# Exploring a minibinder against a PTS sugar transporter subunit IIA

The target, PTS sugar transporter subunit IIA from a Cloacimonadota bacterium: MKKSTKLYDKICNSVVKLNIRSKTKSGVLKELVSLLQMGPNAKDILLKTLIKREKMGSTGVGKGIAIPHARTLLVKEFELIIGLSRNGVTFDSFDGKPVYLFFLLIAPPQETSNSYLITLGKVAELAKGIAKDGRLFKVRQEKEFLEIIREIEEKSK

The starting binder, 65 residues long: NETEEEKEARKAKKKLLKELKRVYKEYKKFKKKAENGEISEEEYAAFLQLFGDIMKFGAAVLMLL

Here is the predicted structure of the unmutated complex.
């Protein structure tokens, strides 16, 4: 099968955690990083990189969504981690509201594909549709999450 | 006659533009340091990539708002 640039296909190969417990910006970043397959020292370095990135400008895009992102030599290829918080996280979002849905994007400095930038652009593009639909904020299972993403992405075209 | 949603979007856009201006000022400072030999080529290349990624993110979000 041909590789797709669709967000749905990127999420199929990602880790999804539907029960994020943290209530703070640094806490949720730590919780998301904990889902990566790397040693604790590497996780600490990546977390510091993500915090540095957030200080240069929030990745909370509004409407309950954030797209924390970084490049690091600690990964060999693009990684996508998705987190859902039922209660919301104070994330200094541009609209001043809590963030519930997180798309963590990690890539090496010299990525052979454009997955990092494509996914970043695609999530931002779909953010309004995700928020308007609303179902993703209430999902309980990864299968349901994937189905809703597919529907939203098809409607945006 | 502006809705509450339109007002919130306008405020968010203004905040984002302010933050992007701050990032651009940091870029200018970093570029001057590179020109003076105060940072390595590797450090400068890493910063350029970070700056580019932030500007791409900012552009995508501005289209949202």
């Amino acid at each position: 099968m041909k590789k797709s640039t669709k967000l749905y296909d990127k999420i199929c190969n990602s880790v999804v955690k539907l029960n994020i417990r943290s209530k703070t910006k640094s806490g949720v970043l730590k919780e998301l990083v904990s889902l990566l397959q790397m040693g604790p020292n590497a996780k600490d370095i990546l977390l510091k990189t993500l915090i540095k990135r957030e200080k240069m400008g929030s990745t909370g895009v509004g409407k309950g969504i954030a797209i924390p992102h970084a490049r690091t030599l600690l990964v060999k290829e693009f990684e996508l981690i998705i987190g859902l918080s039922r209660n919301g996280v104070t994330f200094d979002s541009f609209d001043g509201k809590p963030v519930y849905l997180f798309f963590l994007l990690i890539a090496p400095p010299q990525e052979t594909s454009n997955s990092y930038l494509i996914t970043l652009g695609k999530v931002a593009e779909l953010a309004k549709g995700i928020a308007k639909d609303g179902r993703l904020f209430k999902v309980r299972q990864e299968k349901e999450f994937l189905e809703i993403i597919r529907e939203i992405e098809e409607k945006s075209k | 006659n502006e809705t509450e949603e339109e007002k919130e979007a306008r405020k968010a856009k203004k905040k984002l533009l302010k933050e992007l201006k701050r990032v651009y000022k940091e870029y200018k400072k970093f570029k001057k340091k590179a020109e003076n030999g105060e940072i390595s080529e590797e450090e400068y290349a890493a910063f350029l990539q970070l700056f580019g990624d932030i500007m791409k993110f900012g552009a995508a979000v501005l289209m949202l708002l």

The site combines helices, strands and loops. The binder's first helix lies along the target's F94 loop, while its second reaches from target M56 and R71 to the target helix carrying L117, L120 and A124. Below, residues belong to the binder unless marked as the target's.

All structures and binding effects here are computed, and however plausible, none has been measured. Each step is compared with the parent sequence, the best design up to that point.

## Step 1: D53→E

What happens when this second-helix acid grows by one carbon?

Result: The variant is a poorer predicted binder. D53 forms a salt bridge with target R71, whereas the glutamate version finds no reliable binding pose. The charge is unchanged, so reach may matter.

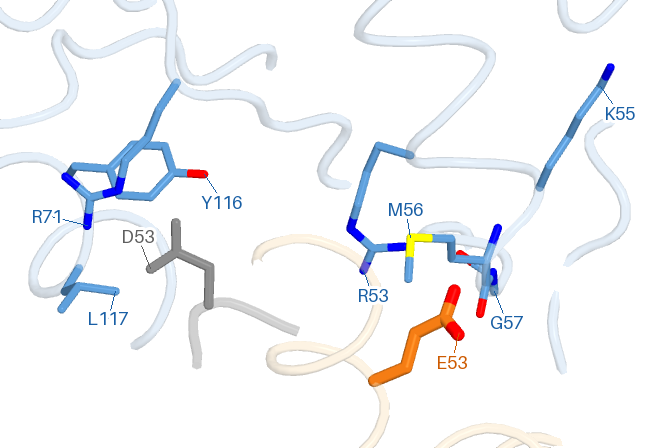
D53→E laid onto the parent's pose near target R53 and R71, with the old side chain gray, the new one orange and target residues blue. Dashes in these pictures mark polar contacts in a single prediction; a bond that most other predictions lack is treated as absent in the text.

## Step 2: E19→D/Q49→L/F57→M

How does the binder take a shorter acid, a leucine and a methionine?

Result: It comes out behind in the prediction. In the parent, E19 and Q49 hydrogen-bond to the target backbone at S58 and P109, and F57 nestles among target T59, V61, I67, H69, F94 and L120. The variant's placement is uncertain, and any of the replacements could be responsible.

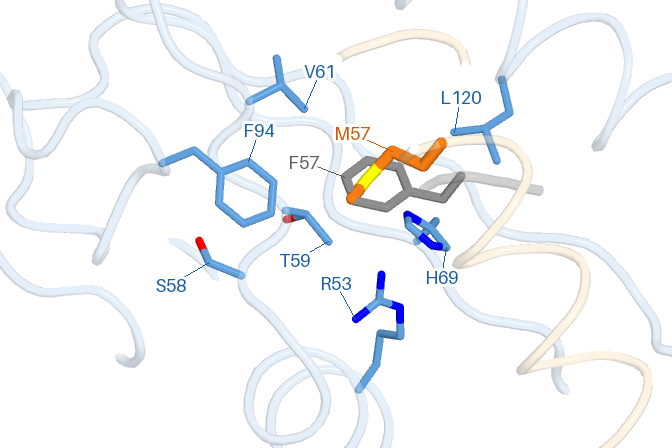
F57→M among target T59, V61, H69, F94 and L120.

## Step 3: A60→L

What does a larger hydrophobic side chain do here in the second helix?

Result: It is predicted to be helpful. Alanine only grazes target A124, while leucine rests against target L120 and G121. Glycine has no side chain, so leucine probably fills the room it leaves. Although V23 loses its packing against target M56, this variant becomes the parent sequence.

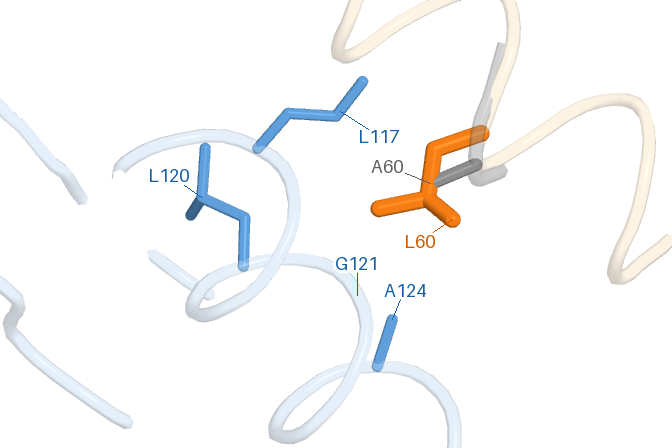
A60→L beside target L120, G121 and A124.

## Step 4: A12→L

And the same replacement in the first helix?

Result: This variant is predicted to bind far worse. A12 sits against target F94, and with leucine there is no dependable pose. The space may be too tight for a branched side chain.

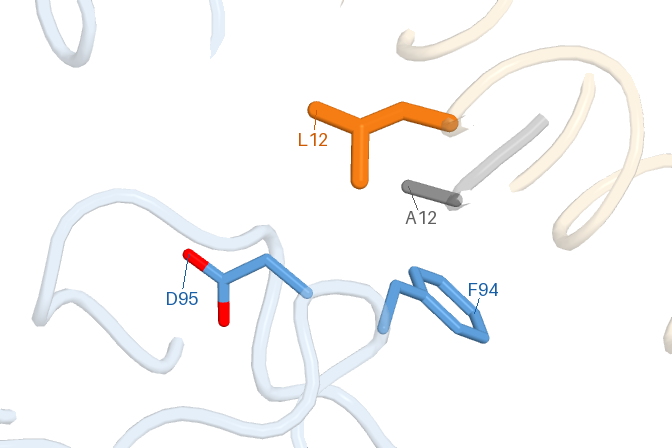
A12→L next to target F94 and D95.

## Step 5: G58→L

What follows when a second-helix glycine becomes leucine?

Result: The design falls far behind in the prediction. G58 has no lasting target contact, and the variant cannot be placed with confidence. Leucine usually suits a helix, and the contacts leave this loss unexplained.

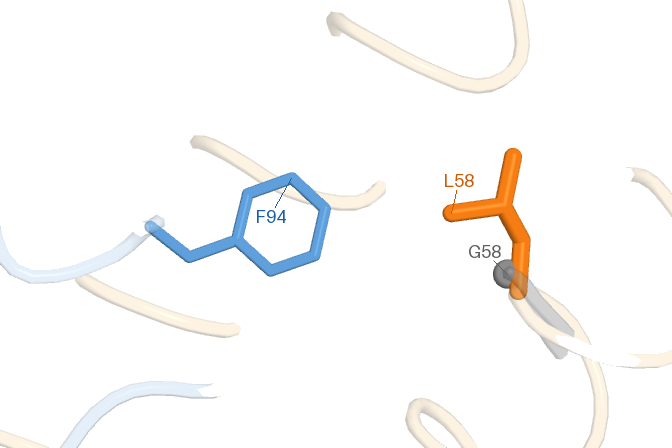
G58→L near target F94.

## Step 6: E5→R/K56→E/L65→F

How do two charge reversals and an aromatic last residue fare?

Result: Together they are predicted to be harmful. F65 gains packing against target V61, A127 and K128, but R5 gives up the salt bridge to target K63, and E56 only brushes target L117. The backbone hydrogen bonds from E19 and Q49 and the D53 salt bridge also vanish. These losses may outweigh the added packing.

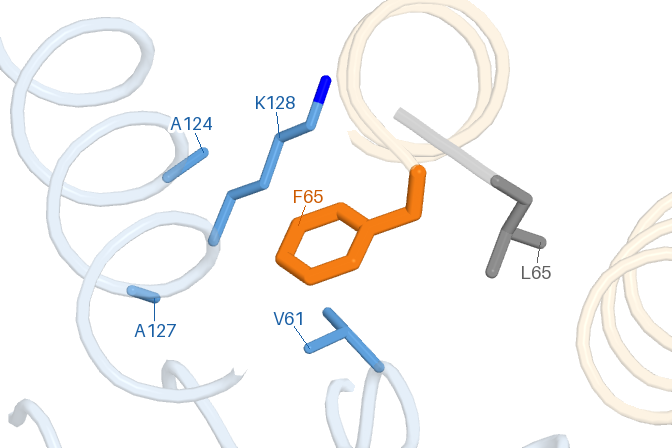
L65→F beside target V61, A127 and K128.

## Step 7: K15→E/I54→V/L65→F

What if that phenylalanine comes with a different charge reversal and a smaller residue 54?

Result: This is a much poorer predicted binder, with no trustworthy pose. In the parent, K15 leans on target F94, and I54 on target R53 and M56. Glutamate near the target's acidic D92 could be unfavorable, and valine offers less surface, but neither effect is isolated.

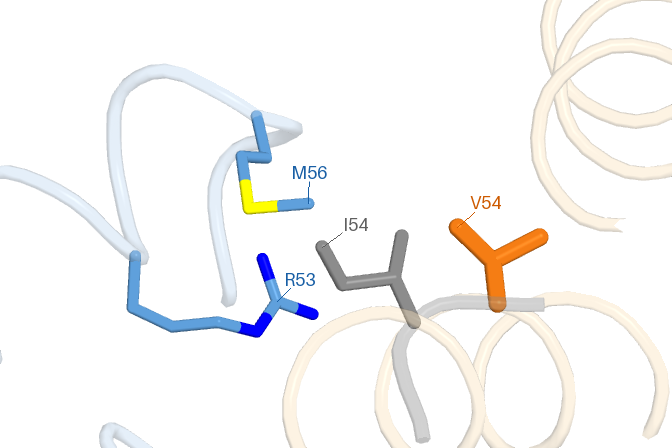
I54→V facing target R53 and M56.

## Step 8: E8→D/Q49→E/I54→F

What about enlarging residue 54 instead, alongside two acidic replacements?

Result: The combination is predicted to be harmless, binding about as well as the parent, which stays. D8 keeps the salt bridge to target K97, and F54 extends its contacts to target G57 and F94. However, E49 loses the hydrogen bond to target P109, and the E19 hydrogen bond and D53 salt bridge disappear. Gains and losses seem to cancel.

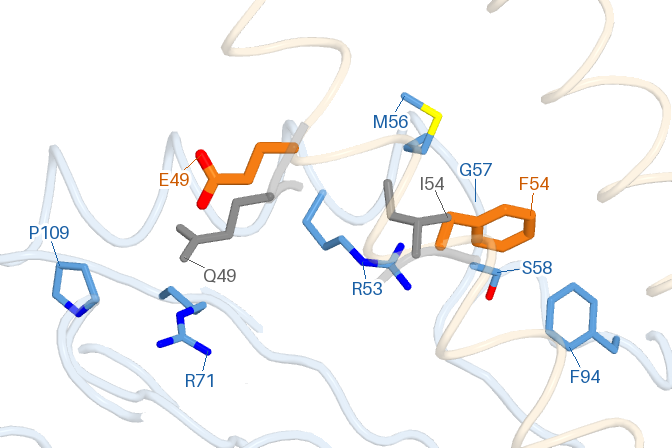
I54→F and Q49→E with target R53, M56, R71, F94 and P109.

## Step 9: L16→A/L50→T/F57→L

How does the interface respond to three smaller side chains?

Result: The variant is predicted to bind much worse, and its pose is unresolved. L16 covers target F94, L50 meets target M56, and F57 fills the pocket by target H69 and L120. Trimming them together probably removes too much hydrophobic surface.

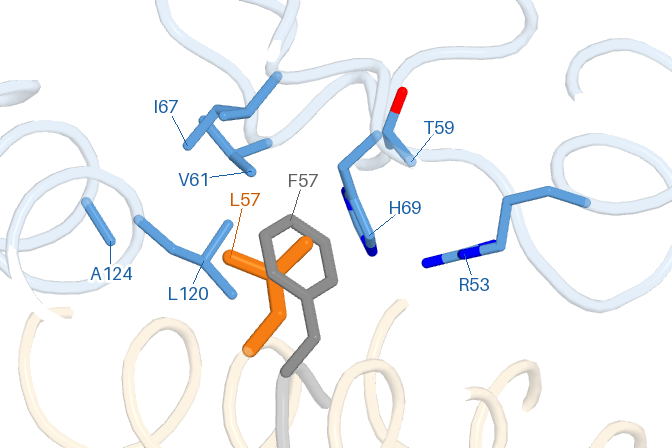
F57→L among target T59, V61, I67, H69 and L120.

## Step 10: E19→L/Q49→W/L64→K

What if two polar residues turn hydrophobic and a leucine turns charged?

Result: The prediction puts this design far behind, without a convincing pose. The side chains of leucine and tryptophan cannot readily mimic the hydrogen bonds of E19 and Q49, and lysine puts a positive charge where L64 touches target A124 and K128. Each could contribute.

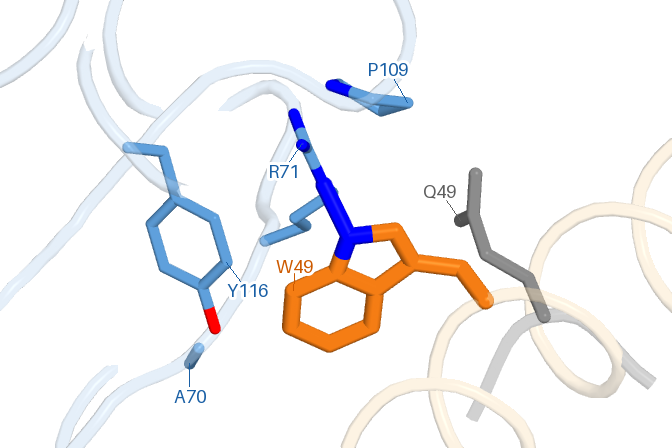
Q49→W near target R71 and P109.

## Step 11: L60→K

How does lysine compare with leucine at position 60?

Result: It is predicted to be very harmful. L60 lies against target L120 and G121, while the lysine variant has no reliable placement. Burying a charge on that nonpolar patch is probably costly.

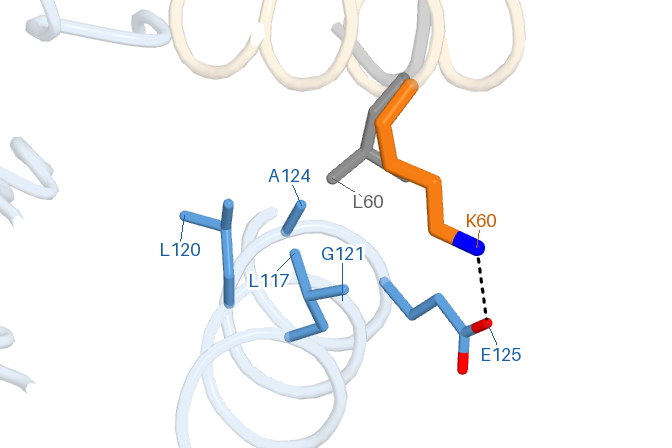
L60→K beside target L120, G121 and E125.

## Step 12: L17→R/E19→N/G58→L

What does leucine 58 do alongside two first-helix replacements?

Result: The trio is a far better predicted binder and becomes the parent sequence. L58 now meets target F94, as does F57. N19 hydrogen-bonds to the backbone of target M56, where E19 used target S58, and K15 gains a bond to the backbone of target D92. R17 makes no steady target contact, and some contacts of E5, A12 and K56 lapse.

Since G58→L alone is predicted to be very harmful, its effect depends on context. Perhaps the shorter N19 makes room for it, though no variant tests this directly.

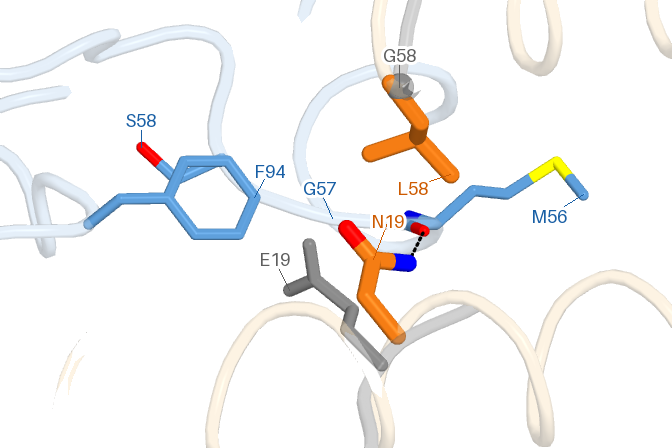
E19→N and G58→L with target M56, S58 and F94.

## Step 13: V23→I/Q49→W/L60→S

How do two larger side chains and a serine work together?

Result: They are predicted to be strongly harmful, leaving the pose in doubt. V23 hardly reaches target M56, but Q49 bonds to target P109, and L60 covers target L120, G121 and A124. Losing that cover is a plausible cause, as is tryptophan's bulk.

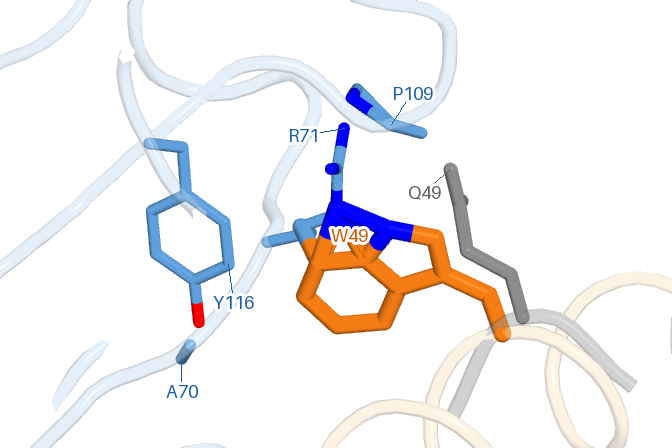
Q49→W close to target R71, P109 and Y116.

## Step 14: E8→W/A12→L/N19→F

What happens with three large hydrophobic residues on the first helix?

Result: The design comes out far behind in the prediction, with no credible pose. The replacements preclude E8's salt bridge to target K97 and any side-chain hydrogen bond from position 19. They may also crowd target F94, as suspected for A12→L alone.

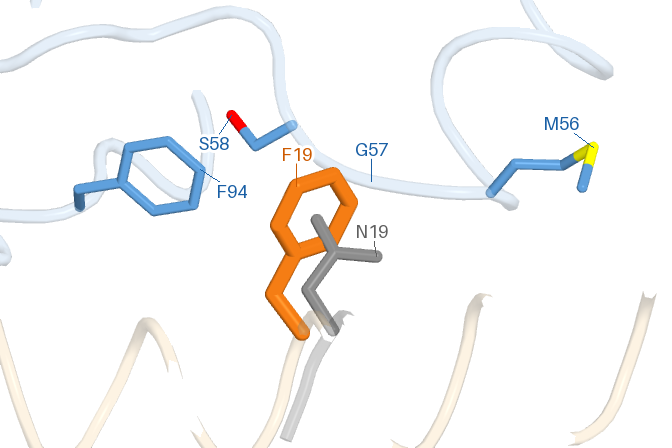
N19→F beside target M56, S58 and F94.

## Step 15: R22→K/K56→Y/V61→T

What comes of a lysine, a tyrosine and a threonine?

Result: This variant is predicted to bind better and becomes the parent sequence. Where K56 skims target L117 and L120, Y56 presses against both and hydrogen-bonds to that L117 backbone. K22 bonds to the backbone of target K55, T61 retains valine's contacts with target V61 and F94, and L64 gains target A124. Tyrosine's ring and hydroxyl appear well suited, but the credit cannot be divided.

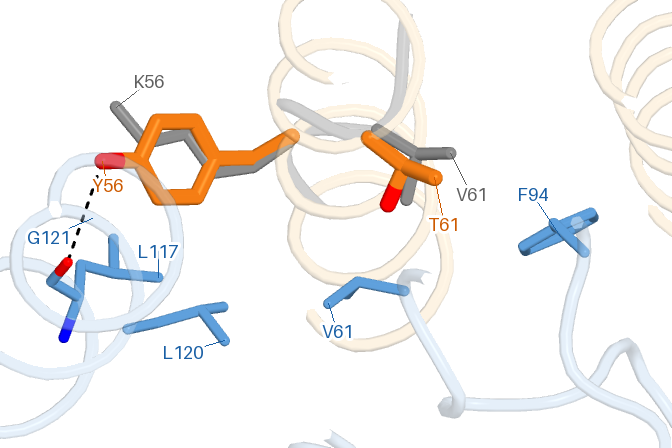
V61→T and K56→Y with target V61, F94, L117 and L120.

## Step 16: K21→R/V23→T/M63→D

What is the effect of a conservative swap plus two more polar residues?

Result: The variant is a far poorer predicted binder. Positions 21 and 63 have no steady target contact before or after, and 23 still just grazes target M56. Yet K15 and K22 lose hydrogen bonds to target D92 and K55, and F57 leaves target F94. The cause seems indirect, perhaps aspartate weakening the second helix.

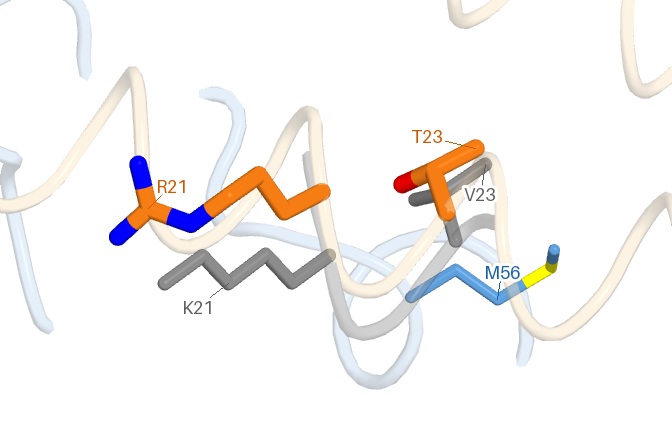
V23→T and K21→R, shown with target M56.

## Step 17: L16→Q

How does a polar residue of similar size serve at position 16?

Result: It is predicted to bind far worse. Q16 still touches target F94, but N19 and L58 no longer do, and N19 loses its hydrogen bond to target M56. Leucine apparently helps hold this cluster together.

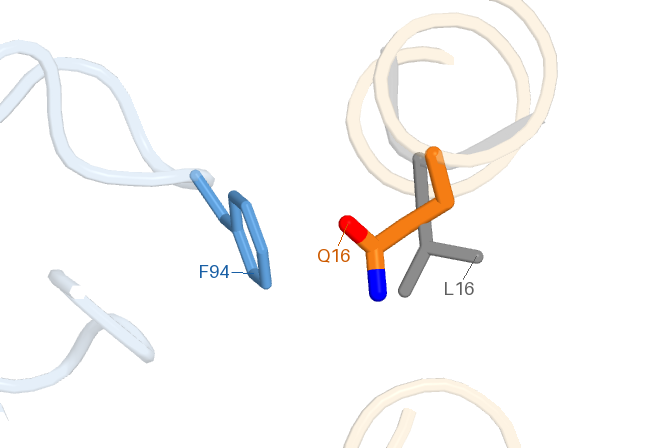
L16→Q next to target F94.

## The best design

The overall best comes from step 15 and carries L17→R/E19→N/R22→K/K56→Y/G58→L/A60→L/V61→T. It is a far better predicted binder than the start, with a confidently modelled interface.

Its sequence: NETEEEKEARKAKKKLRKNLKKVYKEYKKFKKKAENGEISEEEYAAFLQLFGDIMYFLALTLMLL

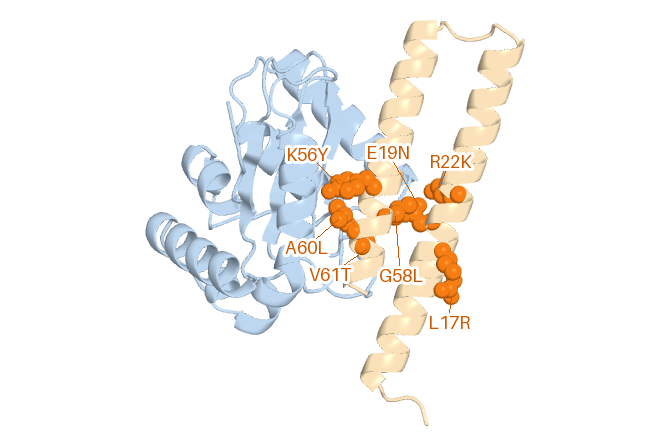
The whole final complex, with the target pale blue, the binder pale orange and side chains that differ from the start as orange spheres.

## What this target wants

The predictions favor a hydrophobic cluster around target F94, built from L16, F57 and L58, the last only in company with N19 and R17. Along the target's L117–A127 helix, they favor leucine at 60, with Y56 and L64 on either side. Position 54 appears to suit a sizeable hydrophobic residue against target M56.

Polar anchors surround this packing in the best model: K15 to target D92, N19, K22 and Q49 to the target backbone, and D53 to target R71.

The predictions argue against leucine at 12, glutamine at 16, glutamate at 53, lysine at 60 and G58→L on its own. Replacing F57 or putting tryptophan at 49 also looks unfavorable, though both are tested only in combinations.